Engineer: The target is a bacterial ribbon-helix-helix domain-containing protein: MDEKVTESATPKKESPCKVIKRSVKIAGHATSVTMERAFWETLERIAAQDGVSVSSQIAAVDGANKGKCSLSAALRVYILMRVR

The starting design is an antibody Fv: VH: QVQLKESGPGLVAPSQSLSITCTVSGFSLSDFVHHWVRQPPGKGLEWLGIIFVGDPKSYDSALMSRLSISKDNSKSQVFLKMNSLQSTDTAMYYCASNRIGEGQVFAYWGQGTLVTVSA VL: DVLMTQTPLSLPVSLGDQASISCRSSQILQDRNGNNFLEWYLQKPGQSPKLLIYKASNRFSGVPDRFSGSGSGTDFTLKISGVEAEDLGVYYCFQSKESPFTFGGGTQLEIK

Co-folded model of the target and the binder:
Amino acid sequence: MDEKVTESATPKKESPCKVIKRSVKIAGHATSVTMERAFWETLERIAAQDGVSVSSQIAAVDGANKGKCSLSAALRVYILMRVR
Amino acid sequence: QVQLKESGPGLVAPSQSLSITCTVSGFSLSDFVHHWVRQPPGKGLEWLGIIFVGDPKSYDSALMSRLSISKDNSKSQVFLKMNSLQSTDTAMYYCASNRIGEGQVFAYWGQGTLVTVSA
Amino acid sequence: DVLMTQTPLSLPVSLGDQASISCRSSQILQDRNGNNFLEWYLQKPGQSPKLLIYKASNRFSGVPDRFSGSGSGTDFTLKISGVEAEDLGVYYCFQSKESPFTFGGGTQLEIK
């Protein structure tokens, strides 16, 4: 089978549950955040709608969390509360 | 339509605390992101902090140990508190905001309230 | 903190002139989606600031066509074609890319 047909038929590989790790700067320090693609995309939309960058939104959530849960967990909770 | 109005103490003694209330009319606080900005007399604008729709906040790094921003959705009010005032905190204090979803930062401004820190 | 440097600090013009104000940031204000987190404000004497331009190049509702914003990354420009008396005041750039958010030092637009 020719794979050209396969790739033209496979726009489906942008999985919303693909785990993505990004480095973000918080208080002058690089911090790693891991979330599923759907969460990253939603957070980007929320931050843009608020007139701020994703990194500034993450910094604010981190400050409010004060280490009580992982930053990734705090971000998922924040995203859920913003969209419900 | 949307209106913001600051109410503050006017004159405050050094080392005391400042409390300013921003009253919002025309819309629900849950639809807006709020900021505080100040301007010392004859000087430029200085961003103080933001409160997002949820609870997250960010503050100016030099002032963050002395600042607190909060809101009461049921009263349509946003609050600024600042401790340990010095004469350099004399400024016009503004609340400013934008509607979520529109991508601006300071689409709406209050008239400002002057706070003077003097012995 | 992101340093926002405006030039010039004072810009004397004749009515009808074109004015150009520069804003340079110490860090990139563009995100991975191409959005520039840069705004322009005008503060007329005795008034609160008013939004002119958001996301570097979008005119806010009610802002006249003679105002235009351009630039990306670290270099931004506000242009005013055909300056009118109501345009006089202090212009500020502002960044919301990285907390703490910061203003430029201001550019005073005034009549020669």

How does it sit?

Analyst: Every structure and outcome here is computed, with nothing measured in a lab. Numbering is sequential along each chain; binder residues carry VH or VL, and the rest are the target's.

The Fv straddles the target's Gly51, Val52 and Ser53 loop and its flanking helices. CDR-L1 and CDR-L3 meet that loop, CDR-H3 hydrogen bonds to the Gln49 backbone, and CDR-H1 touches Asp50. CDR-H2 lies across Gln57, Ala60, Val61, Tyr78 and Arg82.

Engineer: In CDR-H2, VH Val53 rests against Arg82. What does Val53→Ile do?

Analyst: It is predicted to destabilize the complex. Isoleucine keeps the Arg82 contact and adds a backbone hydrogen bond to Tyr78, so the contacts don't explain the loss.

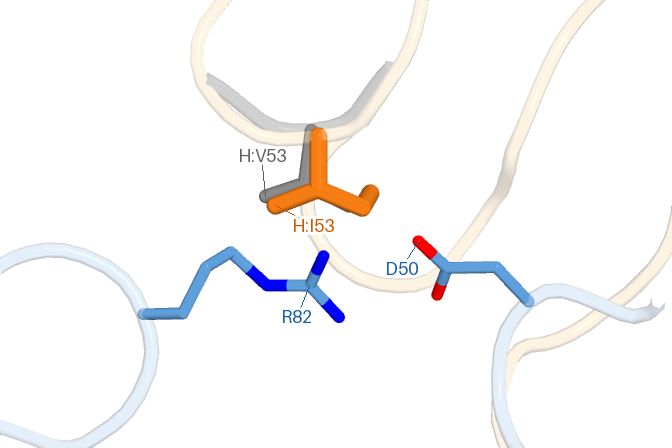
VH Val53→Ile near Asp50 and Arg82, with the old side chain gray, the new one orange and target residues blue. In every panel, a dashed line is a polar contact in that particular model; some don't hold up in repeat predictions, and the text doesn't count them.

Engineer: VL Ser96, in CDR-L3, hydrogen bonds to the Gly51 backbone and pairs backbone to backbone with Ser53. What about Ser96→Glu?

Analyst: The prediction is a less stable complex. Both bonds go, and VH Val105 and VL Phe37 lose Gly51. New contacts with Gln49 and Lys25 elsewhere don't compensate. Glutamate is probably too long to fit where serine does.

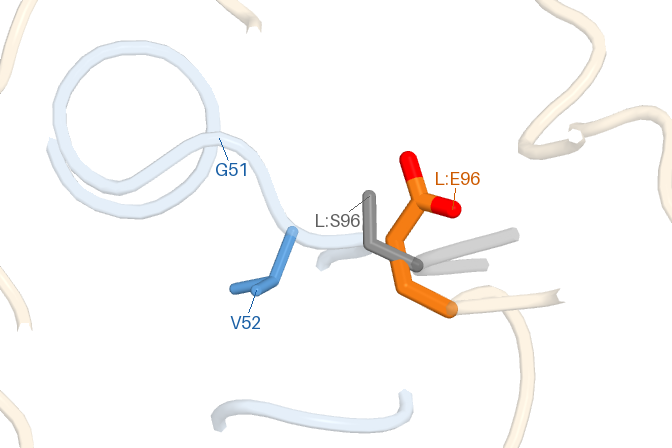
VL Ser96→Glu beside Gly51 and Val52.

Engineer: VH Gly54 in CDR-H2 has no lasting target contact. And with Gly54→Leu?

Analyst: Predicted stability hardly moves, so the template stays. Leucine reaches Tyr78, Met81 and Arg82, and VL Lys97 gains a backbone hydrogen bond to Ser56, but VH Val53 loses Arg82. The gains and loss may cancel.

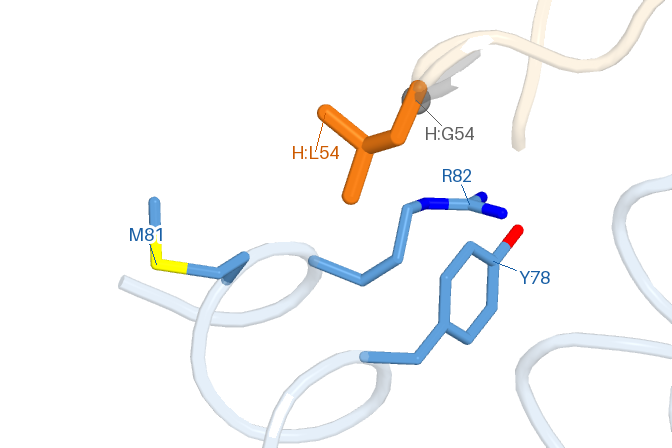
VH Gly54→Leu with Tyr78, Met81 and Arg82.

Engineer: VL Phe37, in CDR-L1, covers Gly51, Val52 and Ser53. How does Phe37→Asn fare?

Analyst: This variant is predicted to destabilize the complex severely. No reliable binding arrangement emerges, so I can't describe new contacts. A small polar amide presumably cannot replace a broad ring lying over the loop.

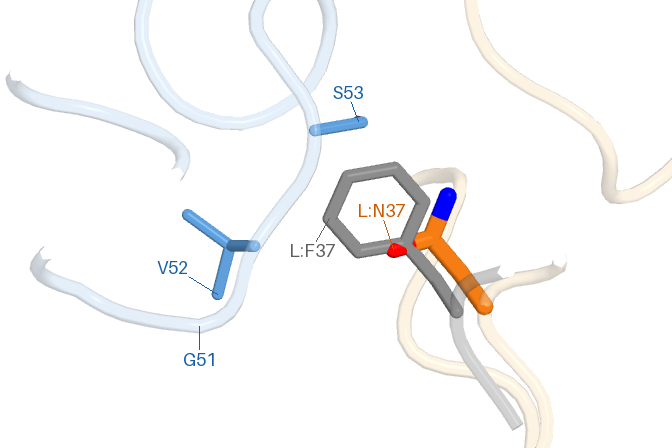
VL Phe37→Asn at Gly51, Val52 and Ser53.

Engineer: VH Asn98 in CDR-H3 only grazes Gln49 and Asp50. Does Asn98→Thr matter?

Analyst: Yes, it is expected to destabilize the complex. Threonine just brushes Asp50. Its shorter, branched side chain may lack the amide's polar reach, though such faint contacts are thin evidence.

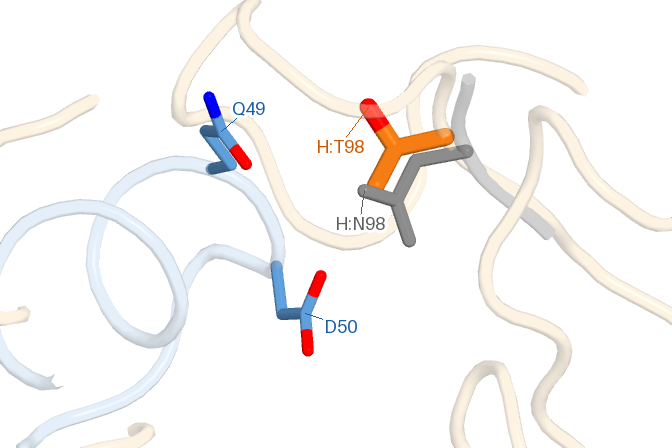
VH Asn98→Thr near Gln49 and Asp50.

Engineer: In the same loop, VH Ile100 lightly touches Gln49, Asp50 and Arg82. What comes of Ile100→Leu?

Analyst: Predicted stability falls. Leucine settles against Asp50, but pressing a hydrocarbon against an acidic residue may bring little reward, and the altered branching could disturb CDR-H3.

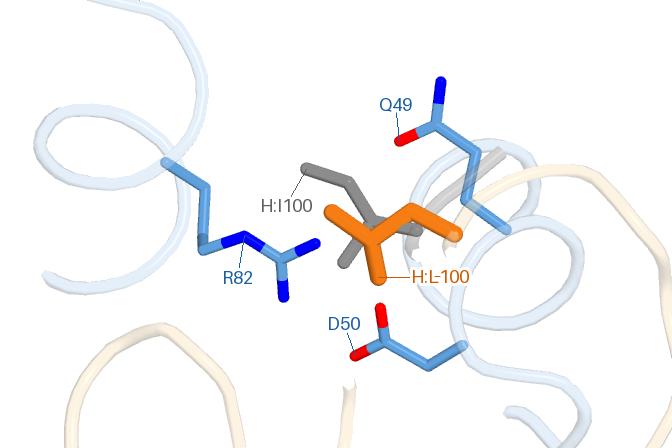
VH Ile100→Leu with Gln49, Asp50 and Arg82.

Engineer: VH Ser58 in CDR-H2 skims Ser56 and Ala60. What about Ser58→Thr?

Analyst: The extra methyl is predicted to destabilize the complex. Threonine makes the same faint contacts, which leaves the cause unclear.

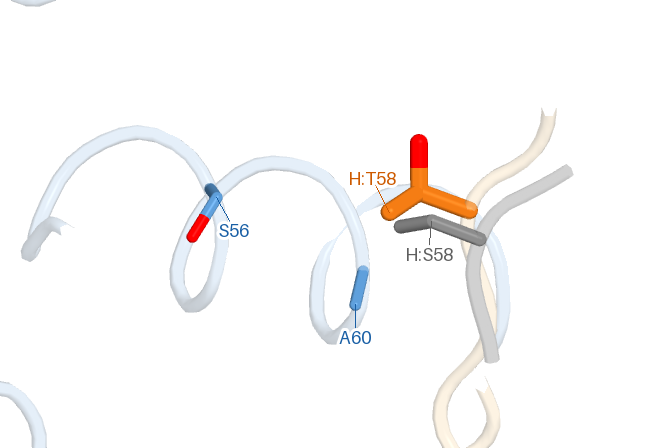
VH Ser58→Thr near Ser56 and Ala60.

Engineer: VH Ile50, also in CDR-H2, has marginal contact with Val52. What happens with Ile50→Ala?

Analyst: The modelled complex is destabilized. Alanine has no persistent target contact, and VH Phe52 loses Gln57, although VL Lys97 gains a backbone hydrogen bond to Ser56. Isoleucine's bulk may help position the neighboring ring.

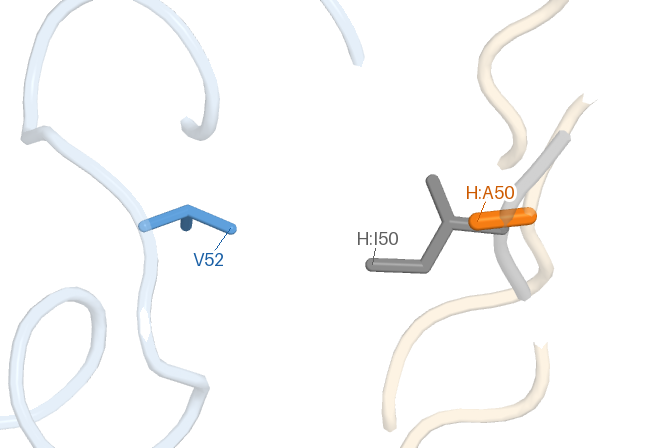
VH Ile50→Ala near Val52.

Engineer: Further along that loop, VH Pro56 sits on Ala60, Val61 and Tyr78. How does Pro56→Phe compare?

Analyst: It is predicted to destabilize the complex. Phenylalanine keeps all three partners and adds Ala64. Proline's compact shape or its restraint on the backbone may matter more than extra coverage.

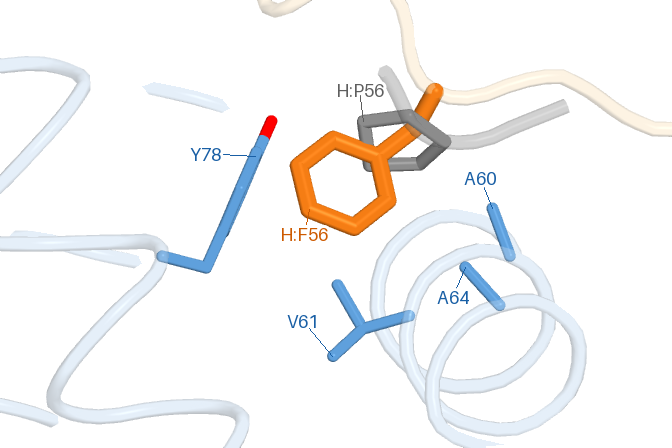
VH Pro56→Phe with Ala60, Val61, Ala64 and Tyr78.

Engineer: VL Phe101 in CDR-L3 leans on Val52 and Ser56. And Phe101→Val?

Analyst: Destabilization is the prediction. Valine makes no sustained contact, and while VL Ser99 picks up Ser56, VH Val53 loses Arg82 and VL Phe37 loses Gly51. Removing the ring probably leaves a gap that lets the interface shift.

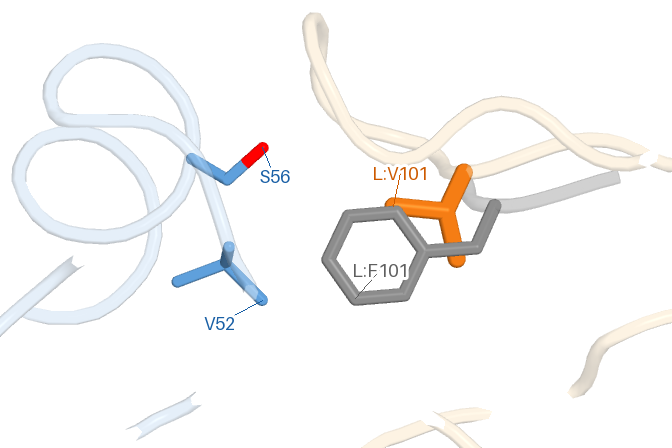
VL Phe101→Val near Val52 and Ser56.

Engineer: Back at VL Phe37, over Gly51, Val52 and Ser53, what does Phe37→Val give?

Analyst: A large predicted destabilization. Valine merely grazes Gly51, and VL Asn33 loses its hydrogen bond to Glu44. Since polar and nonpolar replacements both fare badly, the ring's size and flat face seem to be what counts.

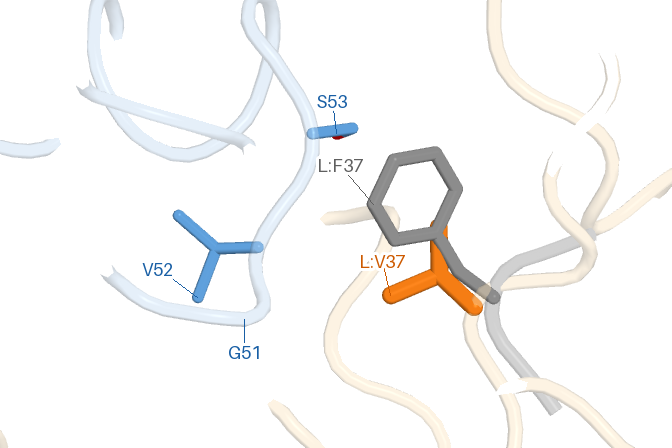
VL Phe37→Val at Gly51, Val52 and Ser53.

Engineer: What about VH Pro56→Lys, where proline meets Ala60, Val61 and Tyr78?

Analyst: Lysine is expected to destabilize the complex. It touches the same residues as phenylalanine, including Ala64. Two very different side chains losing ground suggests that proline's own geometry suits this largely nonpolar patch.

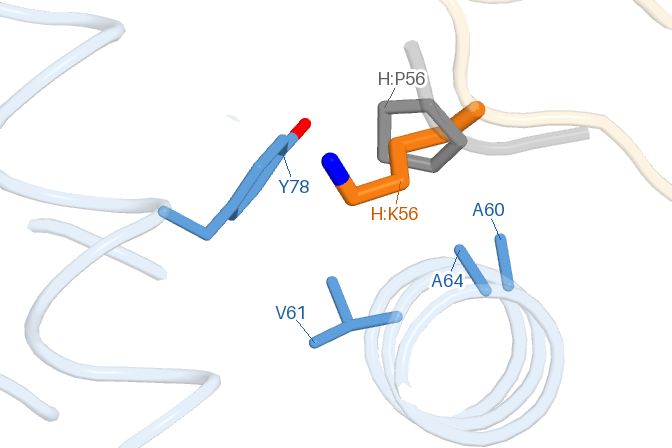
VH Pro56→Lys with Ala60, Val61, Ala64 and Tyr78.

Engineer: Returning to VH Val53, against Arg82, what does Val53→Pro do?

Analyst: This edit is predicted to stabilize the complex, and the variant becomes the template. Proline keeps Arg82, while VH Phe52 gains Asp50. Its ring may hold CDR-H2 in a favorable shape, which neither valine nor isoleucine enforces.

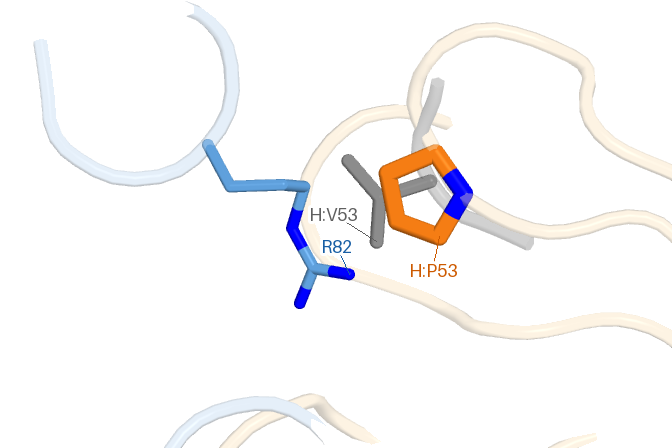
VH Val53→Pro beside Arg82.

Engineer: In CDR-H1, VH Val33 lies against Asp50. What about Val33→Pro on that template?

Analyst: The predictions show it stabilizing the complex greatly, so it is carried forward too. Proline still meets Asp50. VH Gly103 gains a backbone-to-backbone hydrogen bond with Ala48, while VH Gly101 loses its bond to Gln49 and VH Phe52 loses Asp50. Proline may reseat the neighboring CDR-H3, though these swaps hardly account for so large a gain.

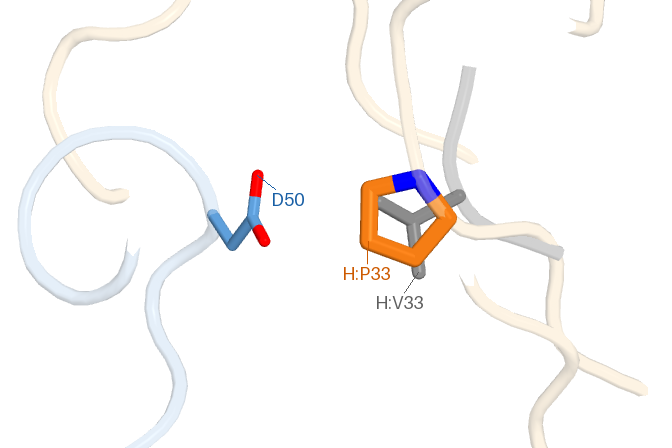
VH Val33→Pro beside Asp50.

Engineer: VH Pro53 contacts Arg82. With VH Pro33 in place, what does the reversal Pro53→Val do?

Analyst: It is predicted to destabilize the complex, so both prolines stay. Valine touches Asp50 and Arg82 and makes a backbone hydrogen bond to Tyr78, but the bond between VH Gly103 and Ala48 disappears. Proline thus helps here with either residue at VH position 33, plausibly through loop shape.

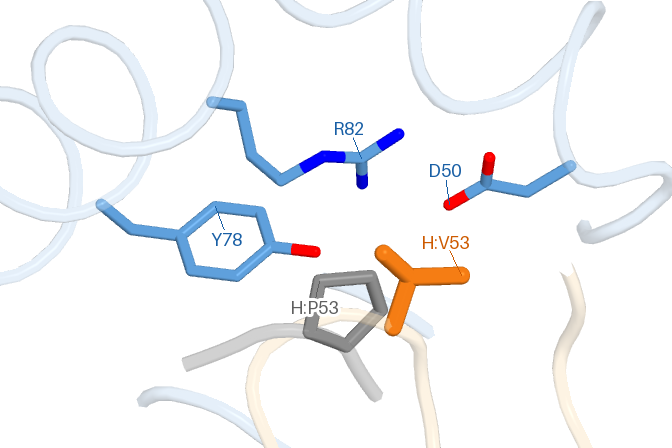
VH Pro53→Val with Asp50, Tyr78 and Arg82.

Engineer: VH Val105 in CDR-H3 rests on Gly51. How about Val105→Ser?

Analyst: Predicted stability is essentially unchanged, and the template is kept. Serine only skims Gly51, but VH Phe52 regains Asp50, VH Pro53 forms a backbone hydrogen bond to Tyr78, and VL Lys97 nestles against Ser53. Those adjustments may offset the lost packing.

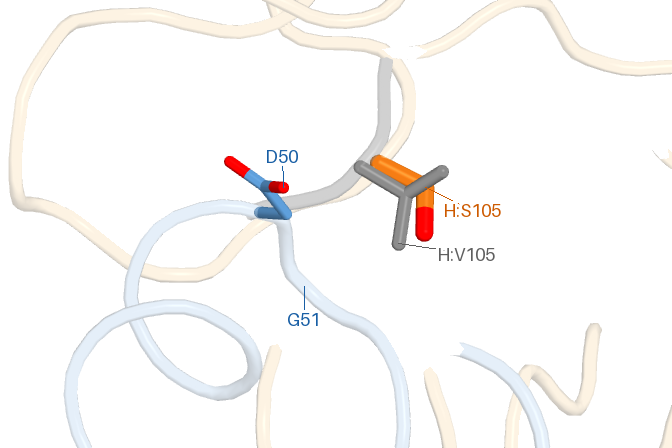
VH Val105→Ser near Asp50 and Gly51.

Engineer: Which design comes out best overall?

Analyst: The one carrying VH Val33→Pro and VH Val53→Pro: VH: QVQLKESGPGLVAPSQSLSITCTVSGFSLSDFPHHWVRQPPGKGLEWLGIIFPGDPKSYDSALMSRLSISKDNSKSQVFLKMNSLQSTDTAMYYCASNRIGEGQVFAYWGQGTLVTVSA VL: DVLMTQTPLSLPVSLGDQASISCRSSQILQDRNGNNFLEWYLQKPGQSPKLLIYKASNRFSGVPDRFSGSGSGTDFTLKISGVEAEDLGVYYCFQSKESPFTFGGGTQLEIK

Its modelled interface is confident, and it is predicted to form a far more stable complex than the starting design.

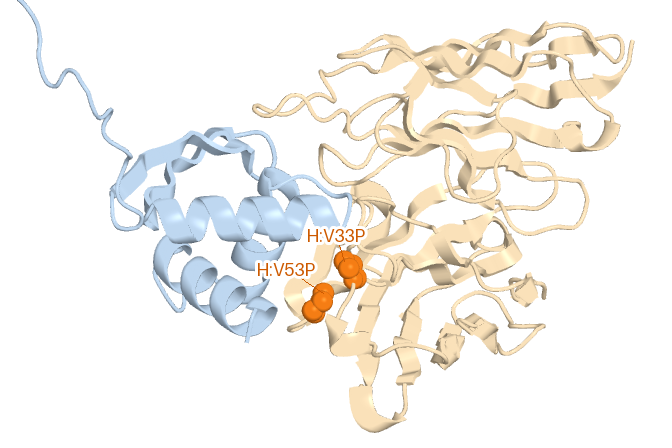
The whole final complex, with the target pale blue, the binder pale orange and the side chains that differ from the start as orange spheres.

Engineer: So what does this target want from a binder?

Analyst: The predictions favor a close grip on the Gly51 to Ser53 loop, with aromatic rings at VL Phe37 above all and at VL Phe101, plus a small hydrogen-bonding side chain at VL Ser96. In VH, they favor proline at 33 against Asp50, at 53 against Arg82, and at 56 on Ala60, Val61 and Tyr78.

They also favor keeping VH Ile50, Ser58, Ile100 and Asn98, the last of which hydrogen bonds to the Gln49 backbone in the final design. VH positions 54 and 105 each tolerate the one replacement tried. The predictions argue against shrinking the VL rings, putting a long acidic side chain at VL position 96, or adding bulk to CDR-H2 simply to touch more of the target.